The target is an SF0329 family protein from Clostridioides.

Target sequence: MVNKNGFFNEFDFYEAVNICLNISIEDAIKSYNILVKSLVMLDKRLGKRRLKNIYEDIEKENNLVKKFYNIRVESENMILKKNA

Starting antibody Fv, with heavy (HC) and light (LC) chains each numbered sequentially: VH: EVQLQESGPSLVKPSQTLSLTCSVTGDSITNFRWSWIRKFPGNKLEYMGYINYDGSTYYHPSLKSRISITRDTSKNQYYLQLNSVTTEDTATYYCARPGGDYWGQGTSVTVSS VL: DIVLTQSPATLSVTPGDSVSLSCRASQSVRSFLHWYQQKSHESPRLLIKYAKILSSGIPSRFSGSGSGTDFTLSINSVETEDFGMYFCQQDYTKSLTFGGGTKLEIK

Here is the predicted structure of the unmutated complex.
Amino acid sequence: MVNKNGFFNEFDFYEAVNICLNISIEDAIKSYNILVKSLVMLDKRLGKRRLKNIYEDIEKENNLVKKFYNIRVESENMILKKNA
Amino acid sequence: EVQLQESGPSLVKPSQTLSLTCSVTGDSITNFRWSWIRKFPGNKLEYMGYINYDGSTYYHPSLKSRISITRDTSKNQYYLQLNSVTTEDTATYYCARPGGDYWGQGTSVTVSS
Amino acid sequence: DIVLTQSPATLSVTPGDSVSLSCRASQSVRSFLHWYQQKSHESPRLLIKYAKILSSGIPSRFSGSGSGTDFTLSINSVETEDFGMYFCQQDYTKSLTFGGGTKLEIK
């Protein structure tokens, strides 16, 4: 997994997955770890209502977080205003 | 393997500017947050500030008027400048990636005439 | 700023003892509380992240618990290599802070 500014090493990715599995989704959403914040967008525990509620916050986020959010929204067939 | 290493002077005179470099290998400084932390005599740690993956910075309020953290992404280095130092700035200075995964070895800086 | 108060300041023990170190936050940090060990002449080493997740390479005799304002680091059967300083650290707010530390020393 990469962002526009560089690559993430494999160890950091596995650590982020481990964190996501062991903390609440609300804590993961608030994490300063960009990989954790990105991965939680794909977590089934984060439902459609919550995905809609965080839309405006996500629009202010790093491009990687926005990319994962948009992948999730598309996979759930959601339509959100102000965003393609 | 991610590695961080501090470099800079070990002795600085009062009122001068302390300038330190953190050289990072094994990861890009455009990932995560990259921090400066210092340990005072007496084993107290102070979080000084960070530069975020997007280049934005945060500084501890007690240092805000004197501190600057910058980076050079082409060299994969980030920097600490601390102006107008006093003997109370004598400490071991660390660069670190927050979340505590990786720390430099630390560099001892003494502020003395 | 969020103040982290660690207690006790010093804990003197014999190898083999089990101990608990306390960290109390002045306001809730949820699970954003991390534990570090620092031995003499070494850089800090991350032990526990997010209150209870054991960091890679850390022995299972270390464990963490708590959330909100009250947190505990436990060491089951202290070994001679465990003596040193222990710090808690929060990153719930932008103004990251450390606790004052607990010194674990041999009795």

All structures and binding effects described here are predicted by computation, not measured.

## Variant 1: HC Phe32 and Tyr53

Glutamate in place of HC Phe32, with leucine in place of HC Tyr53, is expected to reduce affinity greatly. In the starting design, which serves as the reference, HC Phe32 rests against target Phe8, Asn33 and Leu35, and HC Tyr53 against target Ile34 and Asn62. The variant cannot be placed reliably on the target. A charge beside hydrophobic residues is a plausible cost, but either substitution could be responsible.

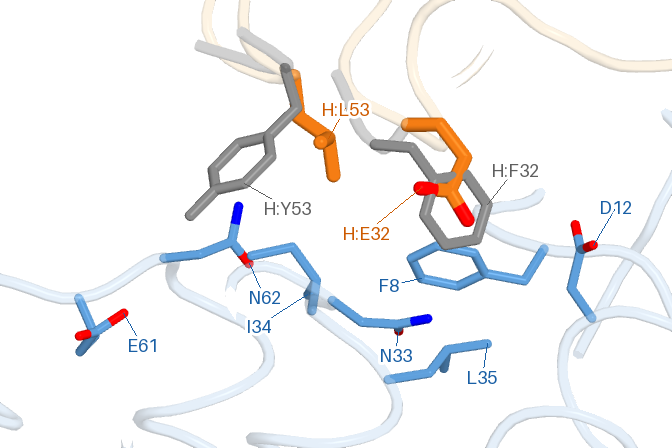
Glutamate and leucine (orange) replace HC Phe32 and Tyr53 (gray) near target Phe8, Ile34, Leu35 and Asn62 (blue). Dashes in these pictures mark polar contacts in a single prediction; a bond that most other predictions lack is treated as absent in the text.

## Variant 2: LC Lys52 and Asp91

With threonine in place of LC Lys52 and valine in place of LC Asp91, a large reduction in affinity is expected. The lysine makes no consistent target contact, and the aspartate only grazes target Tyr32. No dependable binding geometry emerges for the variant, and the contacts do not explain the loss.

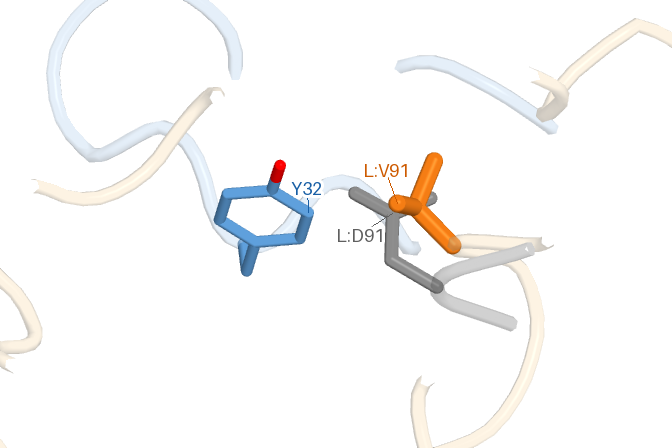
Valine replaces LC Asp91 near target Tyr32.

## Variant 3: HC Tyr53 and Pro98

Phenylalanine in place of HC Tyr53 and leucine in place of HC Pro98 are together expected to enhance affinity. The phenylalanine keeps the packing against target Ile34 and Asn62, while the leucine in CDR-H3 reaches target Tyr32, where proline had no lasting contact. HC Arg33 gains a hydrogen bond to the backbone of target Tyr32, and LC Tyr92 now lies against target Lys30 and forms a backbone hydrogen bond to it. The added contacts probably help, although neither substitution is isolated. This variant becomes the reference.

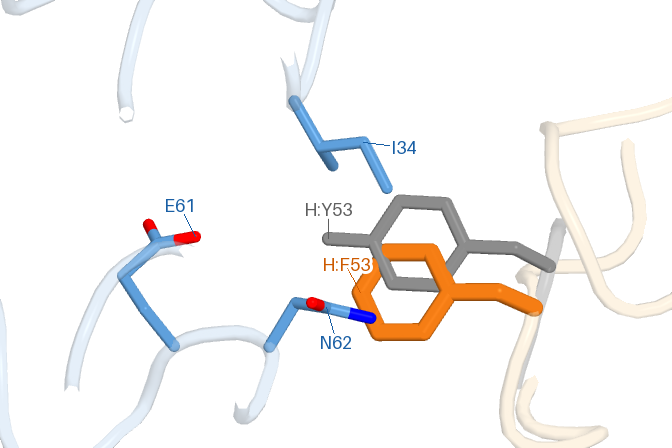
Phenylalanine replaces HC Tyr53 beside target Ile34, Glu61 and Asn62.

## Variant 4: LC Tyr92

Histidine in place of LC Tyr92 is expected to reduce affinity. This CDR-L3 position loses both its packing and its backbone hydrogen bond with target Lys30. The larger ring may help hold the loop where that bond can form.

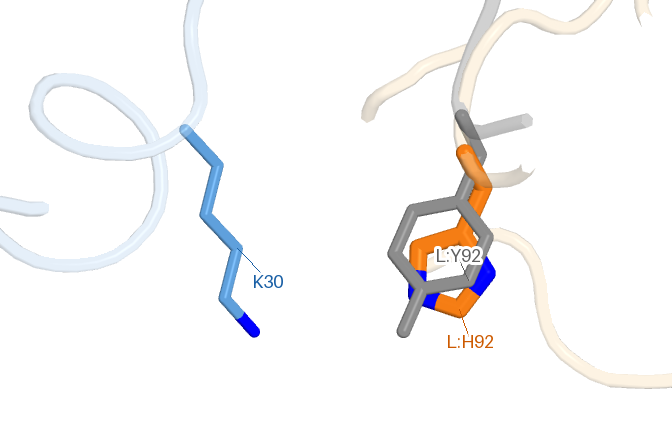
Histidine replaces LC Tyr92 near target Lys30.

## Variant 5: LC Phe32

Reduced affinity is expected with histidine in place of LC Phe32. The phenylalanine, in CDR-L1, spans target Asp27 and Lys30. Histidine stays against the aspartate and hydrogen bonds to it, but leaves the lysine, which also loses its bond with LC Tyr92. New polar contacts, including one from LC Arg30 to target Ser24, apparently do not compensate.

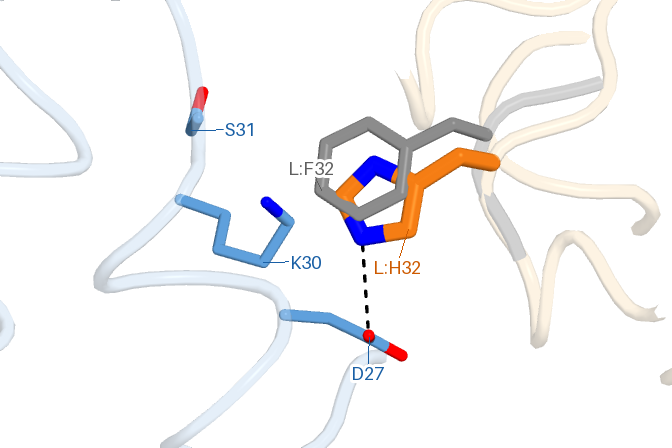
Histidine replaces LC Phe32 beside target Asp27, Lys30 and Ser31.

## Variant 6: HC Phe32 and LC Ile53

Methionine in place of HC Phe32, combined with tryptophan in place of LC Ile53, is expected to reduce affinity sharply. In the reference, the phenylalanine touches target Phe8, and the isoleucine fits against target Ile19 and Asn22. Losing a rigid ring or crowding a helix could each be costly, but the variant's placement is too uncertain to tell.

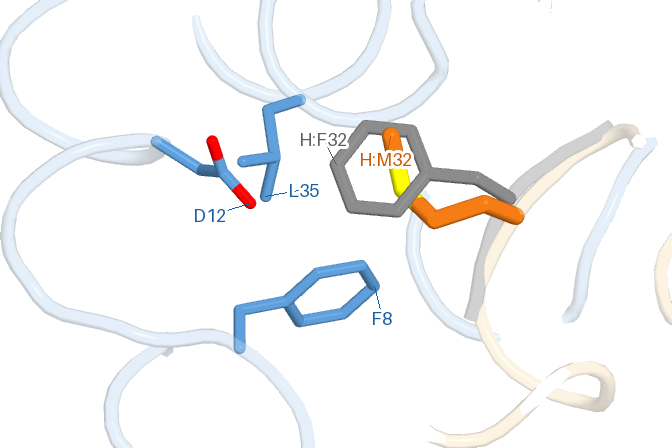
Methionine replaces HC Phe32 near target Phe8, Asp12 and Leu35, with the variant overlaid on the reference pose.

## Variant 7: HC Asn31 and LC Asp91

Glutamate in place of HC Asn31 and glycine in place of LC Asp91 are expected to reduce affinity. HC position 31 shifts from target Phe8 to Phe7 and gains hydrogen bonding to target Asn62. Meanwhile, target Tyr32 loses its contacts with LC Asp91 and HC Arg33. Uncovering this tyrosine may outweigh the gains, though the two substitutions cannot be separated.

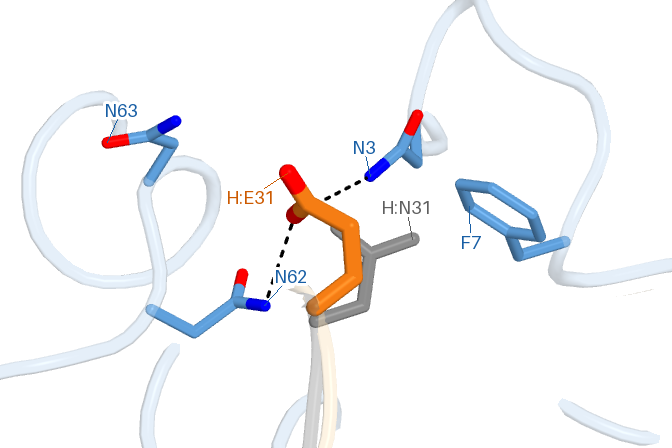
Glutamate replaces HC Asn31 near target Phe7 and Asn62, with the reference overlaid on the variant's pose.

## Variant 8: HC Arg33

Tyrosine in place of HC Arg33 is expected to enhance affinity. Both residues pack from CDR-H1 against target Tyr32, but only arginine hydrogen bonds to its backbone. No added contact explains the gain. An aromatic partner may simply suit the target's ring better and cost less to withdraw from water than a charged one. The substitution joins the reference.

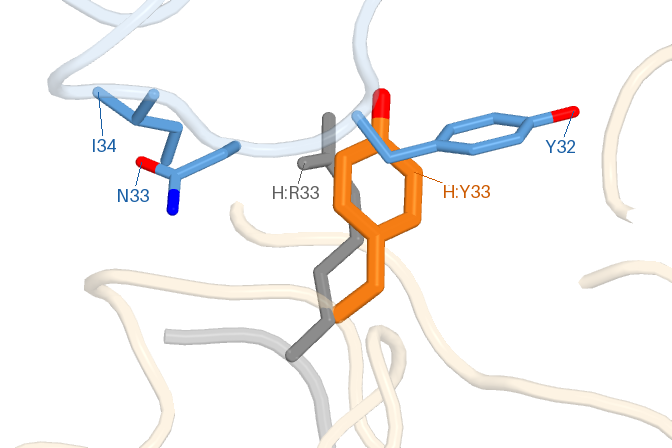
Tyrosine replaces HC Arg33 beside target Tyr32, Asn33 and Ile34.

## Variant 9: HC Arg97 and LC Phe32

Lysine in place of HC Arg97, with isoleucine in place of LC Phe32, is expected to reduce affinity greatly. Lysine preserves the salt bridge to target Asp12. Isoleucine still touches target Asp27 but not Lys30, and the bond from LC Tyr92 to that lysine disappears, although HC Tyr50 and LC Leu96 gain contact with target Tyr32. The resemblance to variant 5 suggests that LC Phe32 matters, without excluding a cost from the HC substitution.

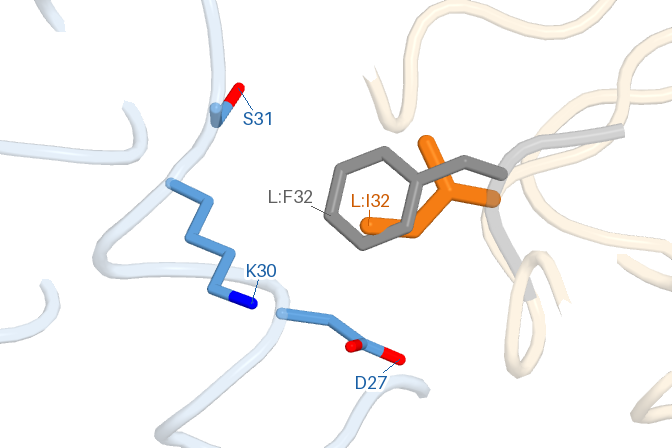
Isoleucine replaces LC Phe32 beside target Asp27, Lys30 and Ser31.

## Variant 10: LC Tyr50

A large reduction in affinity is expected from threonine in place of LC Tyr50. The tyrosine, in CDR-L2, covers target Ile19 and Ile23 and hydrogen bonds to target Ser31. Threonine retains only the Ile23 contact. It too has a hydroxyl, but is probably too short to span this site.

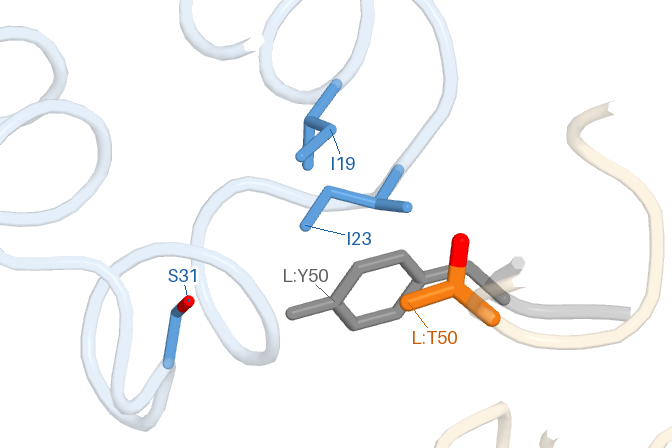
Threonine replaces LC Tyr50 near target Ile19, Ile23 and Ser31.

## Variant 11: HC Phe32 and LC Tyr50

Histidine in place of HC Phe32 and isoleucine in place of LC Tyr50 are expected to reduce affinity substantially. The phenylalanine sits against target Phe8, Asp12 and Leu35, whereas histidine only skims that surface. Isoleucine, like threonine before it, keeps target Ile23 but loses Ile19 and Ser31. Both sites may contribute to the decline.

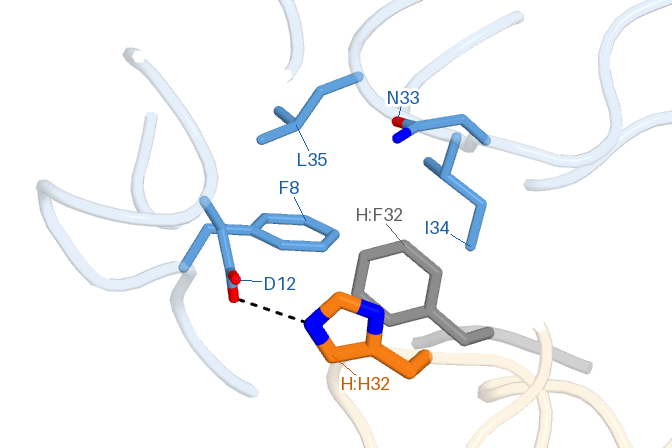
Histidine replaces HC Phe32 near target Phe8, Asp12, Ile34 and Leu35.

## Variant 12: LC Tyr50 and Tyr92

With phenylalanine in place of LC Tyr50 and glutamine in place of LC Tyr92, greatly reduced affinity is expected. Phenylalanine still covers target Ile19 and Ile23, but has no hydroxyl to offer target Ser31. Glutamine loses hold of target Lys30, as histidine does in variant 4, so the missing hydroxyl cannot be assigned the whole effect.

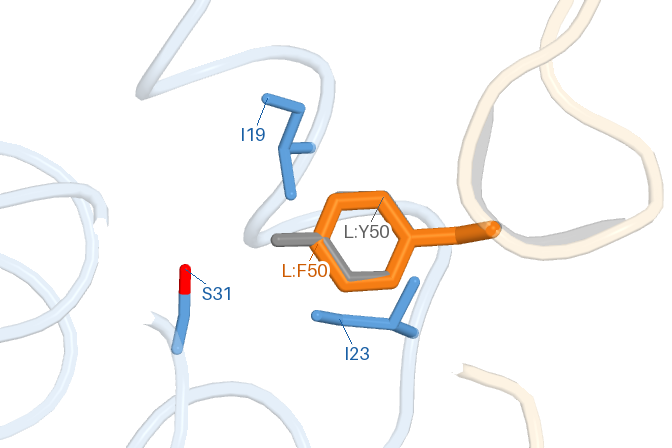
Phenylalanine replaces LC Tyr50 near target Ile19, Ile23 and Ser31.

## Variant 13: HC Tyr33 and Arg97

Alanine in place of HC Tyr33, together with serine in place of HC Arg97, is expected to reduce affinity sharply. These substitutions remove the ring that meets target Tyr32 and the charge that pairs with target Asp12. The variant has no reliable modelled placement, but such small side chains are unlikely to fill either role.

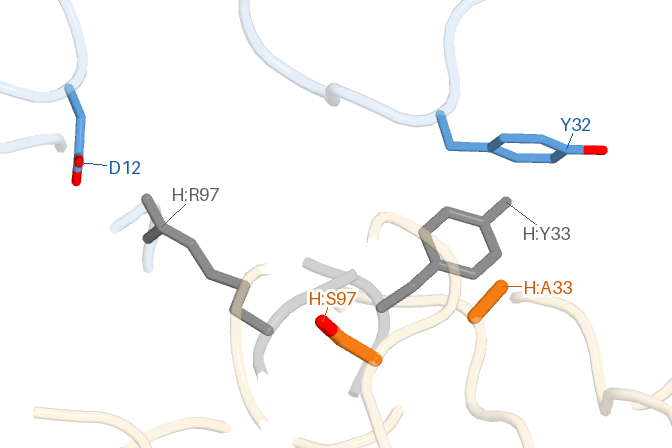
Alanine and serine replace HC Tyr33 and Arg97 near target Tyr32 and Asp12.

## Variant 14: LC Tyr50

Leucine in place of LC Tyr50 is expected to reduce affinity greatly. It maintains contact with target Ile19 and Ile23, but cannot hydrogen bond to target Ser31. Every replacement tried here loses that bond, suggesting that hydrophobic contact alone is insufficient. The ring's shape may matter as well.

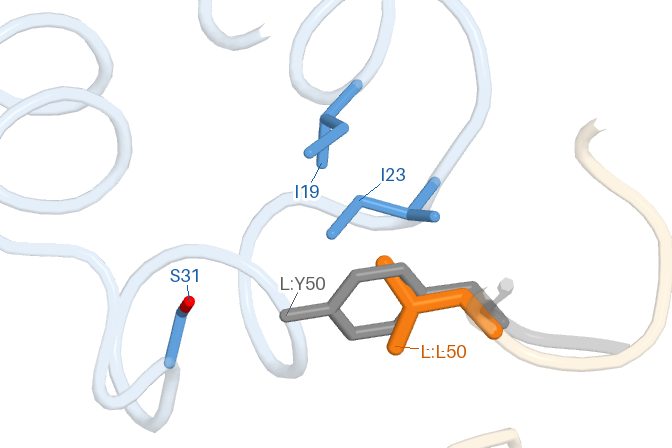
Leucine replaces LC Tyr50 near target Ile19, Ile23 and Ser31.

## Variant 15: HC Asn52 and Asp101

Serine in place of HC Asn52 and asparagine in place of HC Asp101 are expected to enhance affinity. HC position 52 has no persistent target contact before or after. In CDR-H3, the aspartate lies near the similarly charged target Asp12, whereas the neutral asparagine hydrogen bonds to target Glu15. In addition, HC Tyr50 packs against and hydrogen bonds to target Tyr32, and LC Lys49 settles against target Glu15. Relief of repulsion is a likely explanation, although the serine could contribute indirectly. Both substitutions are retained.

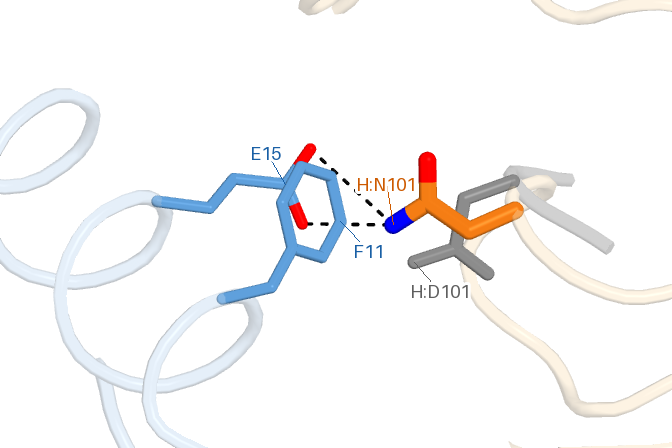
Asparagine replaces HC Asp101 near target Phe11 and Glu15.

## What the predictions favor

Variant 15 is the best design overall and is expected to have much higher affinity than the start. It carries HC Tyr33, Ser52, Phe53, Leu98 and Asn101, with the LC unchanged.

Final sequences: VH: EVQLQESGPSLVKPSQTLSLTCSVTGDSITNFYWSWIRKFPGNKLEYMGYISFDGSTYYHPSLKSRISITRDTSKNQYYLQLNSVTTEDTATYYCARLGGNYWGQGTSVTVSS VL: DIVLTQSPATLSVTPGDSVSLSCRASQSVRSFLHWYQQKSHESPRLLIKYAKILSSGIPSRFSGSGSGTDFTLSINSVETEDFGMYFCQQDYTKSLTFGGGTKLEIK

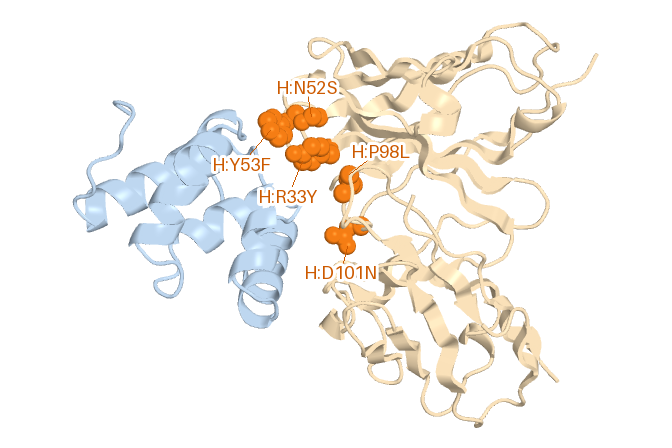
The final complex shows the target in pale blue, the binder in pale orange and the substituted side chains as orange spheres.

The predictions favor surrounding target Tyr32 with aromatic and hydrophobic side chains: HC Tyr33, Tyr50 and Leu98 and LC Leu96, alongside LC Asp91. Nearby, they favor rings at HC positions 32 and 53, against target Leu35 and Ile34, although these positions are tested only in paired substitutions.

On the LC, tyrosine is favored at position 50, where it covers target Ile19 and Ile23 while reaching target Ser31. LC Phe32 and Tyr92 are favored around target Lys30. The target's acidic residues are met by positive or neutral polar partners: HC Arg97 for Asp12, LC Lys49 and HC Asn101 for Glu15, and LC Arg30 and Ser31 for Asp27.

The predictions argue against an acid at HC position 101, uncovering target Tyr32, or exchanging the contacting LC aromatics for smaller side chains, even when the exchange adds a hydrogen bond.